# Mutating a minibinder against a glutathione S-transferase family protein

The target was a glutathione S-transferase family protein from Gammaproteobacteria.

Target sequence: MDLSLYSAKGSNSSERVEWMLNFKGIPYERIEVSSDDLATTYRVMNPFGYVPSLLVDGLVFTESMAIAEYLEERFPTSPLLGQSLEEKTKIRSVCEYVNSSIHSPQNRTVLNFFRPDLDETSKRKVRGEWIMLCLDKLSQTLCNYTVYIIRLNLTKHHN

Starting binder sequence: DLIDEILKIIDKQKKKTKDPIVTKILERYSEVLKKMKEESGGGNHHVSIAIFLVPDLLYYLFN

Computed backbone of the complex, before any changes:
């Protein structure tokens, strides 16, 4: 089985897939995609124009969360996304919050589109403020999951 | 342990930065990562969340 990961230095989404492959010990070829190629030749393979893309025996998979789900099912050793339906759902919920809510709205491409009036220092400040707000909410969500897991374990213990 | 290695990197970055906003973000990341490790009870679910969370920090720090 031939795995190729199209990646770019500085891409958080690409690093997510690289870290998962490395953690699971899955061999792959890393292919660096230049900024010029992202805008041109890369879009033939991935019209969304973002890294990563995982090439698996001629099939192209995109989006880091979708790729993570594929790798978890295809290579179930060293499981990362949980075992039970409930665990999987809670872990995926957090991962989707990080991807969709924390990163996407303060992505530099998005911020450049909506706030072209801001200089780099100001963009960095508003990005930081958004990240801090999201991390506060994430911290509270993790507390709620802990209470739920404790209650489940106490119920099982009494049974 | 991946979380412990990430925490060491965060501590190193806190010593390098003079920007108080970056310091606050690094501290909050550290707090969240420690909490995830404590609450996972030794399972791998904190690793998957860290795999999604930490690259965003690196993106912010260096981009």
């Amino acid at each position: 089985m031939d795995l190729s990961l199209y990646s770019a230095k500085g891409s958080n989404s690409s690093e997510r897939v690289e870290w998962m492959l490395n953690f699971k010990g899955i061999p792959y070829e890393r292919i660096e995609v230049s900024s010029d190629d992202l805008a041109t030749t890369y879009r033939v393979m991935n019209p969304f124009g973002y890294v990563p893309s995982l090439l698996v025996d001629g099939l192209v998979f995109t989006e880091s969360m979708a790729i993570a789900e594929y790798l978890e099912e295809r290579f179930p050793t060293s499981p990362l996304l949980g075992q039970s339906l409930e665990e999987k759902t809670k872990i995926r919920s957090v991962c989707e919050y990080v991807n969709s809510s924390i990163h996407s709205p303060q992505n530099r491409t998005v911020l450049n589109f909506f706030r072209p009036d801001l200089d780099e220092t100001s963009k960095r400040k508003v990005r930081g403020e958004w990240i801090m707000l999201c991390l506060d909410k994430l911290s509270q969500t993790l507390c709620n999951y802990t209470v739920y897991i404790i209650r489940l374990n106490l119920t099982k213990h009494h049974n | 342990d991946l979380i412990d290695e990430i925490l060491k990197i965060i501590d190193k970055q806190k010593k390098k930065t003079k920007d108080p906003i970056v310091t606050k973000i690094l501290e909050r990341y550290s707090e969240v990562l420690k909490k995830m490790k404590e609450e996972s009870g030794g399972g791998n679910h904190h690793v998957s969340i860290a795999i999604f969370l930490v690259p965003d920090l690196l993106y912010y720090l260096f981009n």

All structures and effects on binding were computed from predictions of the interface, and none was measured.

1. Mutating tyrosine 60 to phenylalanine, in the binder's third helix, was predicted to be harmless. The ring still lay against target Arg124, Arg127, Gly128 and Ile131. Only the hydroxyl's hydrogen bond to the Arg124 backbone was lost, so that bond probably contributed little. The starting design remained the reference, on which the next mutation was made and judged.

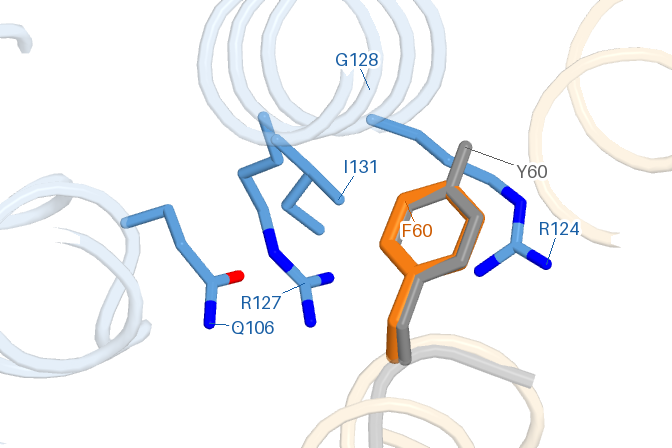
Tyrosine 60 (gray) to phenylalanine (orange), with target Arg124, Arg127, Gly128 and Ile131 in blue. Throughout, dashed lines are the polar contacts of just the one model drawn; the text counts only contacts that most of the models share.

2. Changing lysine 24 to tyrosine, in the second helix, left predicted binding about the same. The tyrosine stayed on target Met132 and added a hydrogen bond to target Asp136, while binder Arg28 came off Met132. Gain and loss may have cancelled, and the lysine was kept.

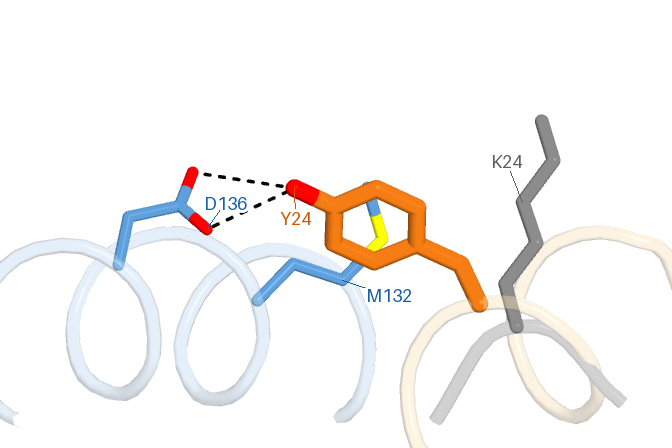
Lysine 24 to tyrosine, beside target Met132 and Asp136.

3. Lysine 35 to tyrosine in the second helix and valine 54 to isoleucine in the third were together predicted to be neutral. The tyrosine reached target Leu142 as well as Cys143, the isoleucine met target Trp19 as the valine had, and binder Arg28 again left target Met132. The extra bulk brought no evident benefit, and neither mutation was retained.

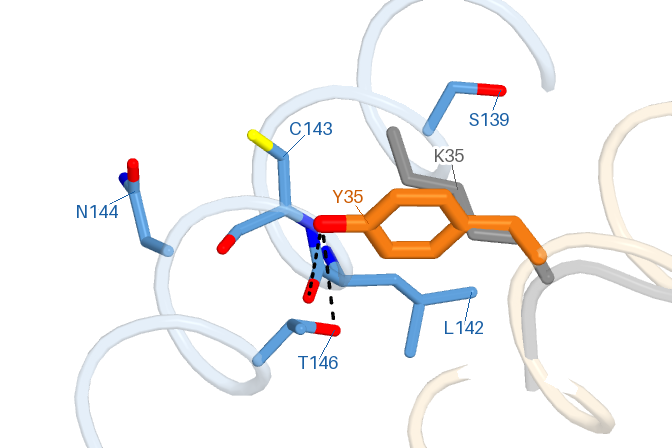
Lysine 35 to tyrosine, near target Leu142 and Cys143.

4. This design combined valine 32 to glutamate, isoleucine 49 to leucine, phenylalanine 52 to valine and tyrosine 59 to arginine. Predicted binding was weaker, and the reference stood. The binder could not be placed reliably, leaving only the old contacts as clues. Binder Phe52, in the third helix, had sat among target Arg16, Met65, Ala68, Cys95 and Val98, and binder Val32 against target Leu138. Shrinking that ring or putting a charge beside the leucine could each have been costly.

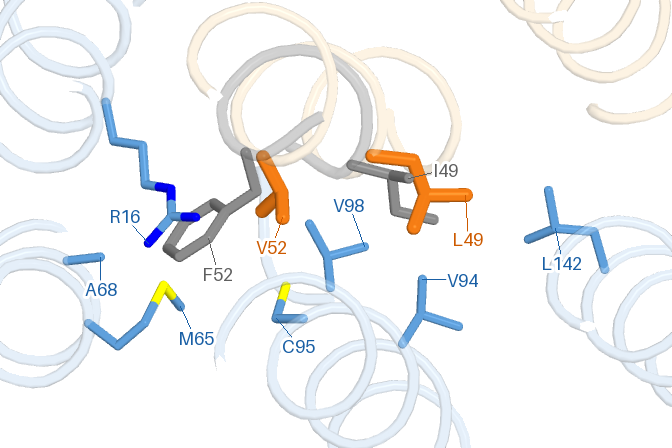
Phenylalanine 52 to valine and isoleucine 49 to leucine, with target Met65, Val94, Cys95 and Val98.

5. With isoleucine 21 to valine and asparagine 63 to tyrosine, predicted binding hardly moved. Binder Ile21 had only grazed target Lys125, so shortening it gave up little. At the C-terminus, the tyrosine reached target Gly10 and kept a main-chain hydrogen bond to target Arg108, while binder Tyr59 slipped off target Asn12. Both mutations were set aside.

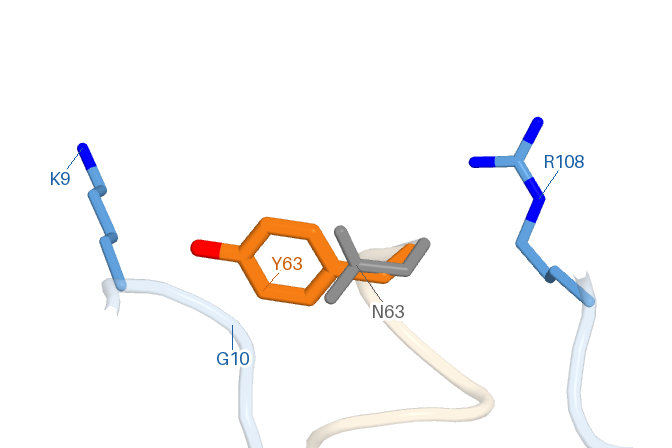
Asparagine 63 to tyrosine, near target Lys9, Gly10 and Arg108.

6. Leucine 2 to phenylalanine in the first helix, paired with histidine 45 to serine in the loop before the third, was predicted to be helpful. The leucine had scarcely reached target Trp19, whereas the larger ring rested against it. The serine kept the histidine's contact with target Ile91, and binder Asn44 gained one with target Phe23. The aromatic pairing was a plausible cause, though it was not tested alone. This design became the reference.

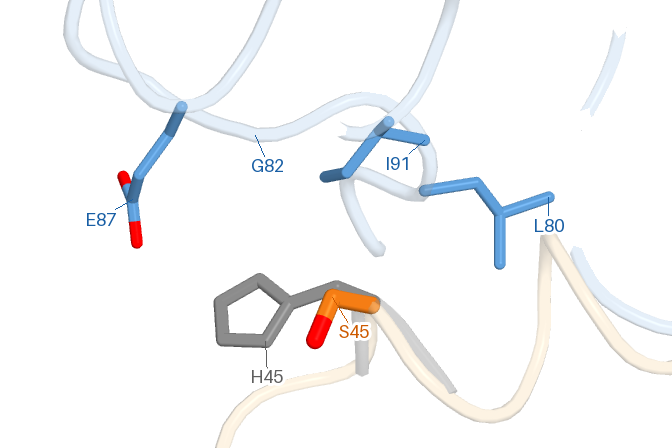
Histidine 45 to serine, with target Leu80, Gly82, Glu87 and Ile91.

7. Mutating proline 55 to threonine, within the third helix, made predicted binding much stronger. Both residues touched target Asn12, Glu15, Arg16 and Trp19, so the local contacts did not explain the gain. Proline lacks the amide hydrogen that a helix uses, and replacing it may have let the helix settle better. Among several shifts elsewhere, binder Phe2 reached target Phe23 and binder Ile49 reached target Ile91. The threonine was carried forward.

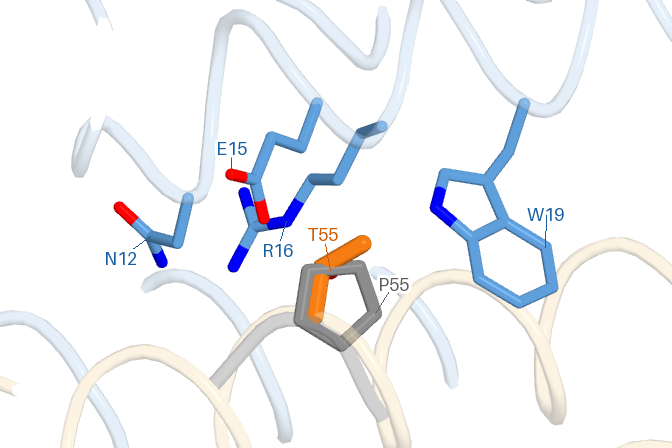
Proline 55 to threonine, beside target Asn12, Glu15, Arg16 and Trp19.

8. Phenylalanine 2 to tryptophan with tyrosine 59 to leucine was predicted to be very harmful. The tryptophan held target Trp19 but lost Phe23. Near the end of the third helix, the leucine kept target Asn12 but gave up target His103 and the hydrogen bond to the target's Arg108 backbone, which its side chain cannot make. Either mutation could have been responsible, and both were dropped.

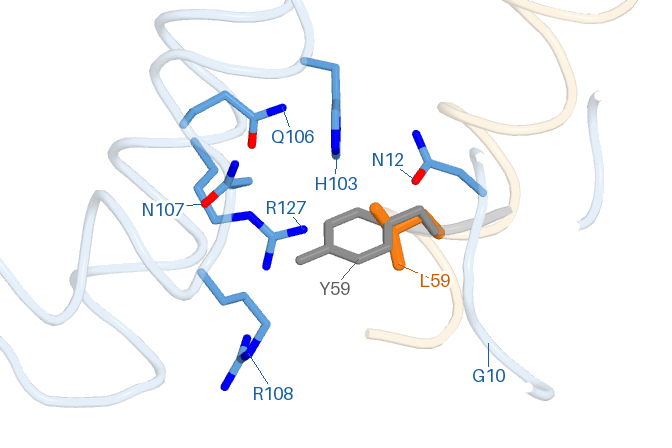
Tyrosine 59 to leucine, with target Asn12, His103 and Arg108.

9. Isoleucine 9 to leucine, valine 47 to alanine, isoleucine 51 to tryptophan and leucine 53 to glutamine came together, and predicted binding was far weaker. No trustworthy arrangement of the complex emerged. In the reference, binder Ile51 had fitted against target Arg16, Trp19 and Met20, and binder Leu53 against target Val98. Tryptophan may have been too large for the first site, or glutamine too polar for the second. None of these mutations was kept.

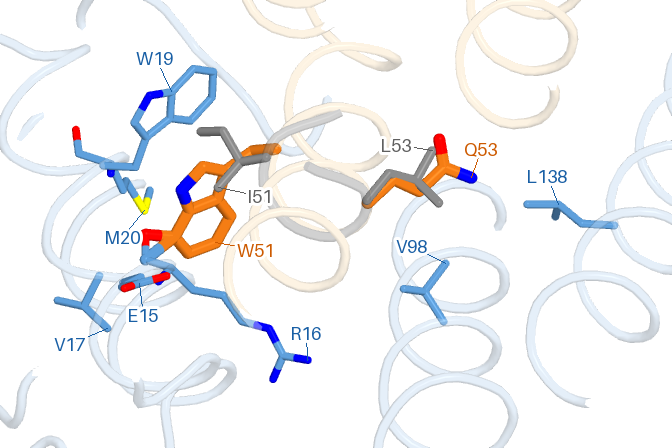
Isoleucine 51 to tryptophan and leucine 53 to glutamine, with target Arg16, Trp19, Met20 and Val98.

10. The next design carried valine 22 to isoleucine, lysine 24 to proline, isoleucine 25 to methionine and tyrosine 59 to phenylalanine. It was predicted to bind more weakly and was not adopted. The methionine added target Ile131, and the phenylalanine lay against target Gly10, Asn12, His103 and Arg108, but had no hydroxyl for the Arg108 backbone. That missing bond, or strain from a proline in the second helix, may have outweighed the added packing.

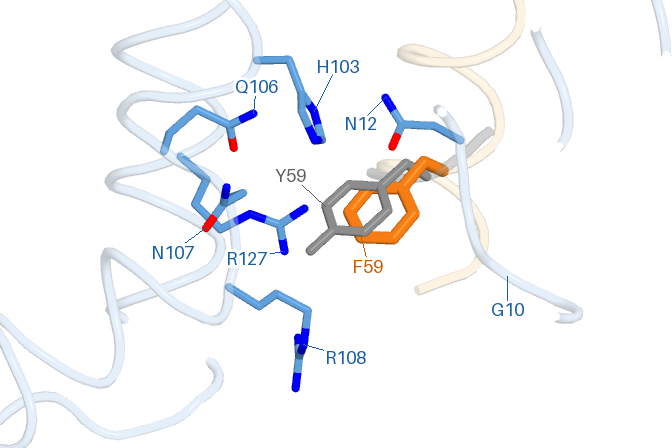
Tyrosine 59 to phenylalanine, among target Gly10, Asn12, His103 and Arg108.

11. Isoleucine 21 to leucine, lysine 35 to leucine, histidine 46 to tryptophan and serine 48 to leucine jointly strengthened predicted binding. Early in the third helix, binder Ser48 had contacted only target Leu80, whereas leucine also reached Met20, Met65, Ala68, Leu81 and Cys95. The loop tryptophan extended beyond target Tyr145 to Ile91 and Leu142, and binder Leu35 traded a hydrogen bond to the target's Ser139 backbone for packing on Ser139 and Leu142. Binder Leu21 stayed peripheral. Covering more hydrophobic surface probably drove the gain, and all four mutations entered the reference.

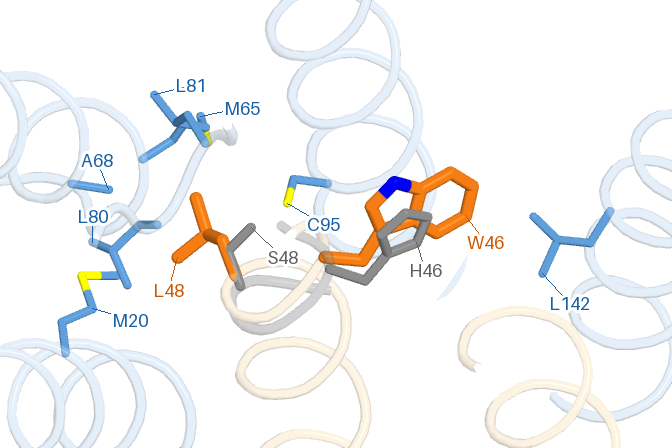
Serine 48 to leucine and histidine 46 to tryptophan, with target Met20, Met65, Leu80, Cys95 and Leu142.

12. Combining isoleucine 6 to valine, leucine 35 to phenylalanine, glutamate 39 to proline and aspartate 56 to tryptophan was predicted to be severely harmful. From the third helix, binder Asp56 had made a hydrogen bond to target Asn12 and a salt bridge with target Arg16. Tryptophan made neither, and nearby binder Tyr59 lost its hold on target His103 and the Arg108 backbone. The proline gave up target Tyr145 and may also have disturbed the second helix. The reference was unchanged.

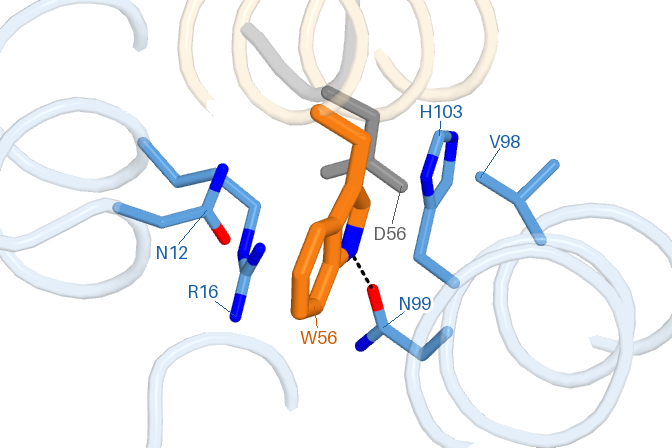
Aspartate 56 to tryptophan, with target Asn12, Arg16, Val98 and His103.

13. With isoleucine 25 to methionine, arginine 28 to glutamate, aspartate 56 to proline and tyrosine 59 to histidine, predicted binding fell sharply. Binder Arg28 had formed a salt bridge with target Asp136, and glutamate put a like charge there instead. The proline lost the polar bonds to target Asn12 and Arg16, while the histidine bonded to the target backbone at Gly10 in place of Arg108. Any of these could have contributed, and the design was discarded.

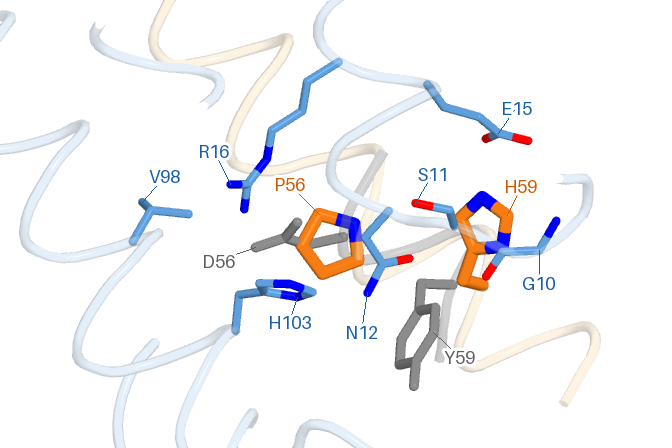
Tyrosine 59 to histidine and aspartate 56 to proline, near target Gly10, Asn12, Arg16 and His103.

14. Tyrosine 29 to phenylalanine, valine 47 to alanine, isoleucine 49 to alanine and aspartate 56 to glutamate were predicted to be helpful as a set. The longer acid left target Asn12 and Arg16, forming hydrogen bonds to His103 and Gln106 and lying along Val98 and Ile102. In the second helix, binder Phe29 touched target Ile131 as well as Leu135. Binder Ala47 met target Phe23 and Leu80, while binder Ala49 retained only target Val94. The credit could not be divided, and the whole set became the reference.

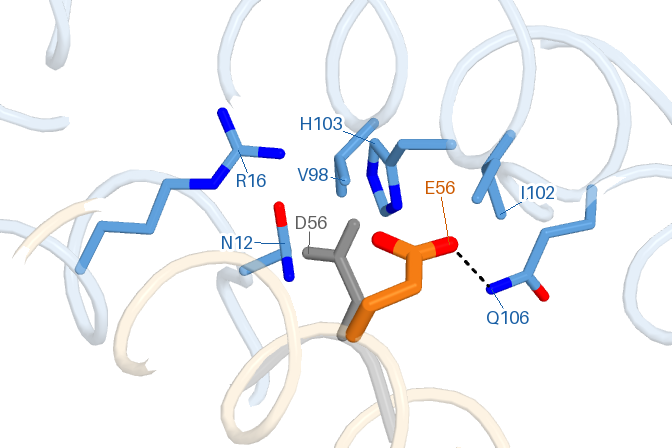
Aspartate 56 to glutamate, with target Asn12, Arg16, His103 and Gln106.

15. Changing leucine 53 to isoleucine, in the third helix, made no appreciable difference to predicted binding. Both isomers leaned on target Val98, suggesting that this contact tolerated either branching pattern. The leucine stayed.

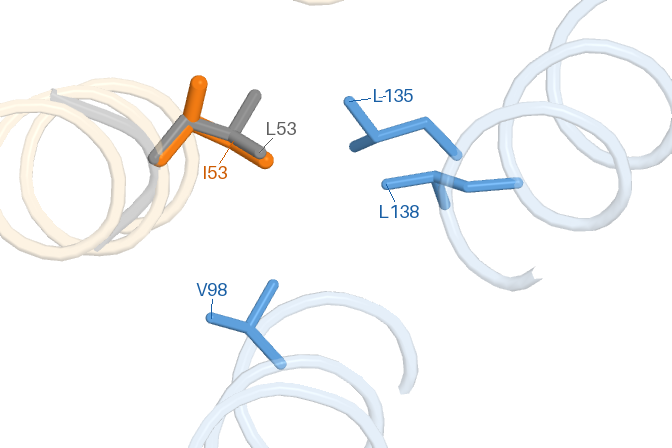
Leucine 53 to isoleucine, near target Val98, Leu135 and Leu138.

16. Lysine 24 to phenylalanine, arginine 28 to isoleucine, serine 45 to threonine and glutamate 56 to alanine together weakened predicted binding. The phenylalanine and isoleucine still covered target Met132, but the salt bridge to target Asp136 was gone. The threonine lacked the serine's hydrogen bond to target Glu87, the alanine could not bond to target His103 or Gln106, and binder Glu39 lost its salt bridge with target Lys90. These combined polar losses probably explained the result, and the reference stood.

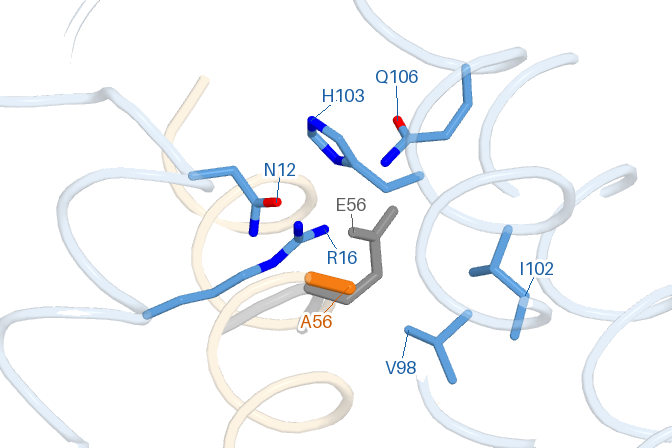
Glutamate 56 to alanine, with target Val98, Ile102, His103 and Gln106.

Design 14 was the best overall, with a confidently modelled interface and much stronger predicted binding than the start. It accumulated Phe2, Leu21, Phe29, Leu35, Ser45, Trp46, Ala47, Leu48, Ala49, Thr55 and Glu56.

Final binder sequence: DFIDEILKIIDKQKKKTKDPLVTKILERFSEVLKLMKEESGGGNSWALAAIFLVTELLYYLFN

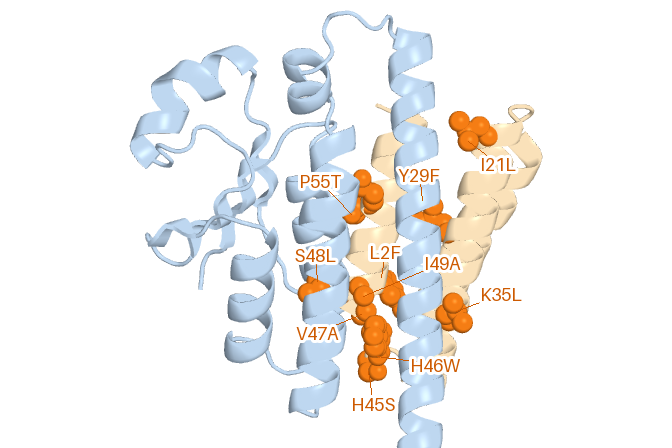
The final complex, with the target in pale blue, the binder in pale orange and side chains that differ from the start as orange spheres.

The predictions favored a hydrophobic interface centered on the binder's third helix and the loop before it. Binder Leu48 sat among target Met20, Met65 and Leu80, binder Phe52 against target Cys95 and Val98, and binder Trp46 across target Ile91 and Leu142. Binder Phe2 and Ile51 covered target Trp19, while binder Phe29, Val32 and Leu35 followed the target from Ile131 to Cys143. Alanine sufficed at binder positions 47 and 49 in the final design, and either tyrosine or phenylalanine served at 60. The clearest single preference was threonine over proline at 55.

Around this core, the predictions favored an acid at binder position 56, with glutamate reaching target His103 and Gln106, a tyrosine at 59 for the target's Arg108 backbone, and an arginine at 28 opposite target Asp136. They disfavored designs that removed these groups, put proline in a helix, made binder position 32 or 53 polar, enlarged 51 or shrank 52. Those changes always came with other mutations, so each individual preference remained an inference.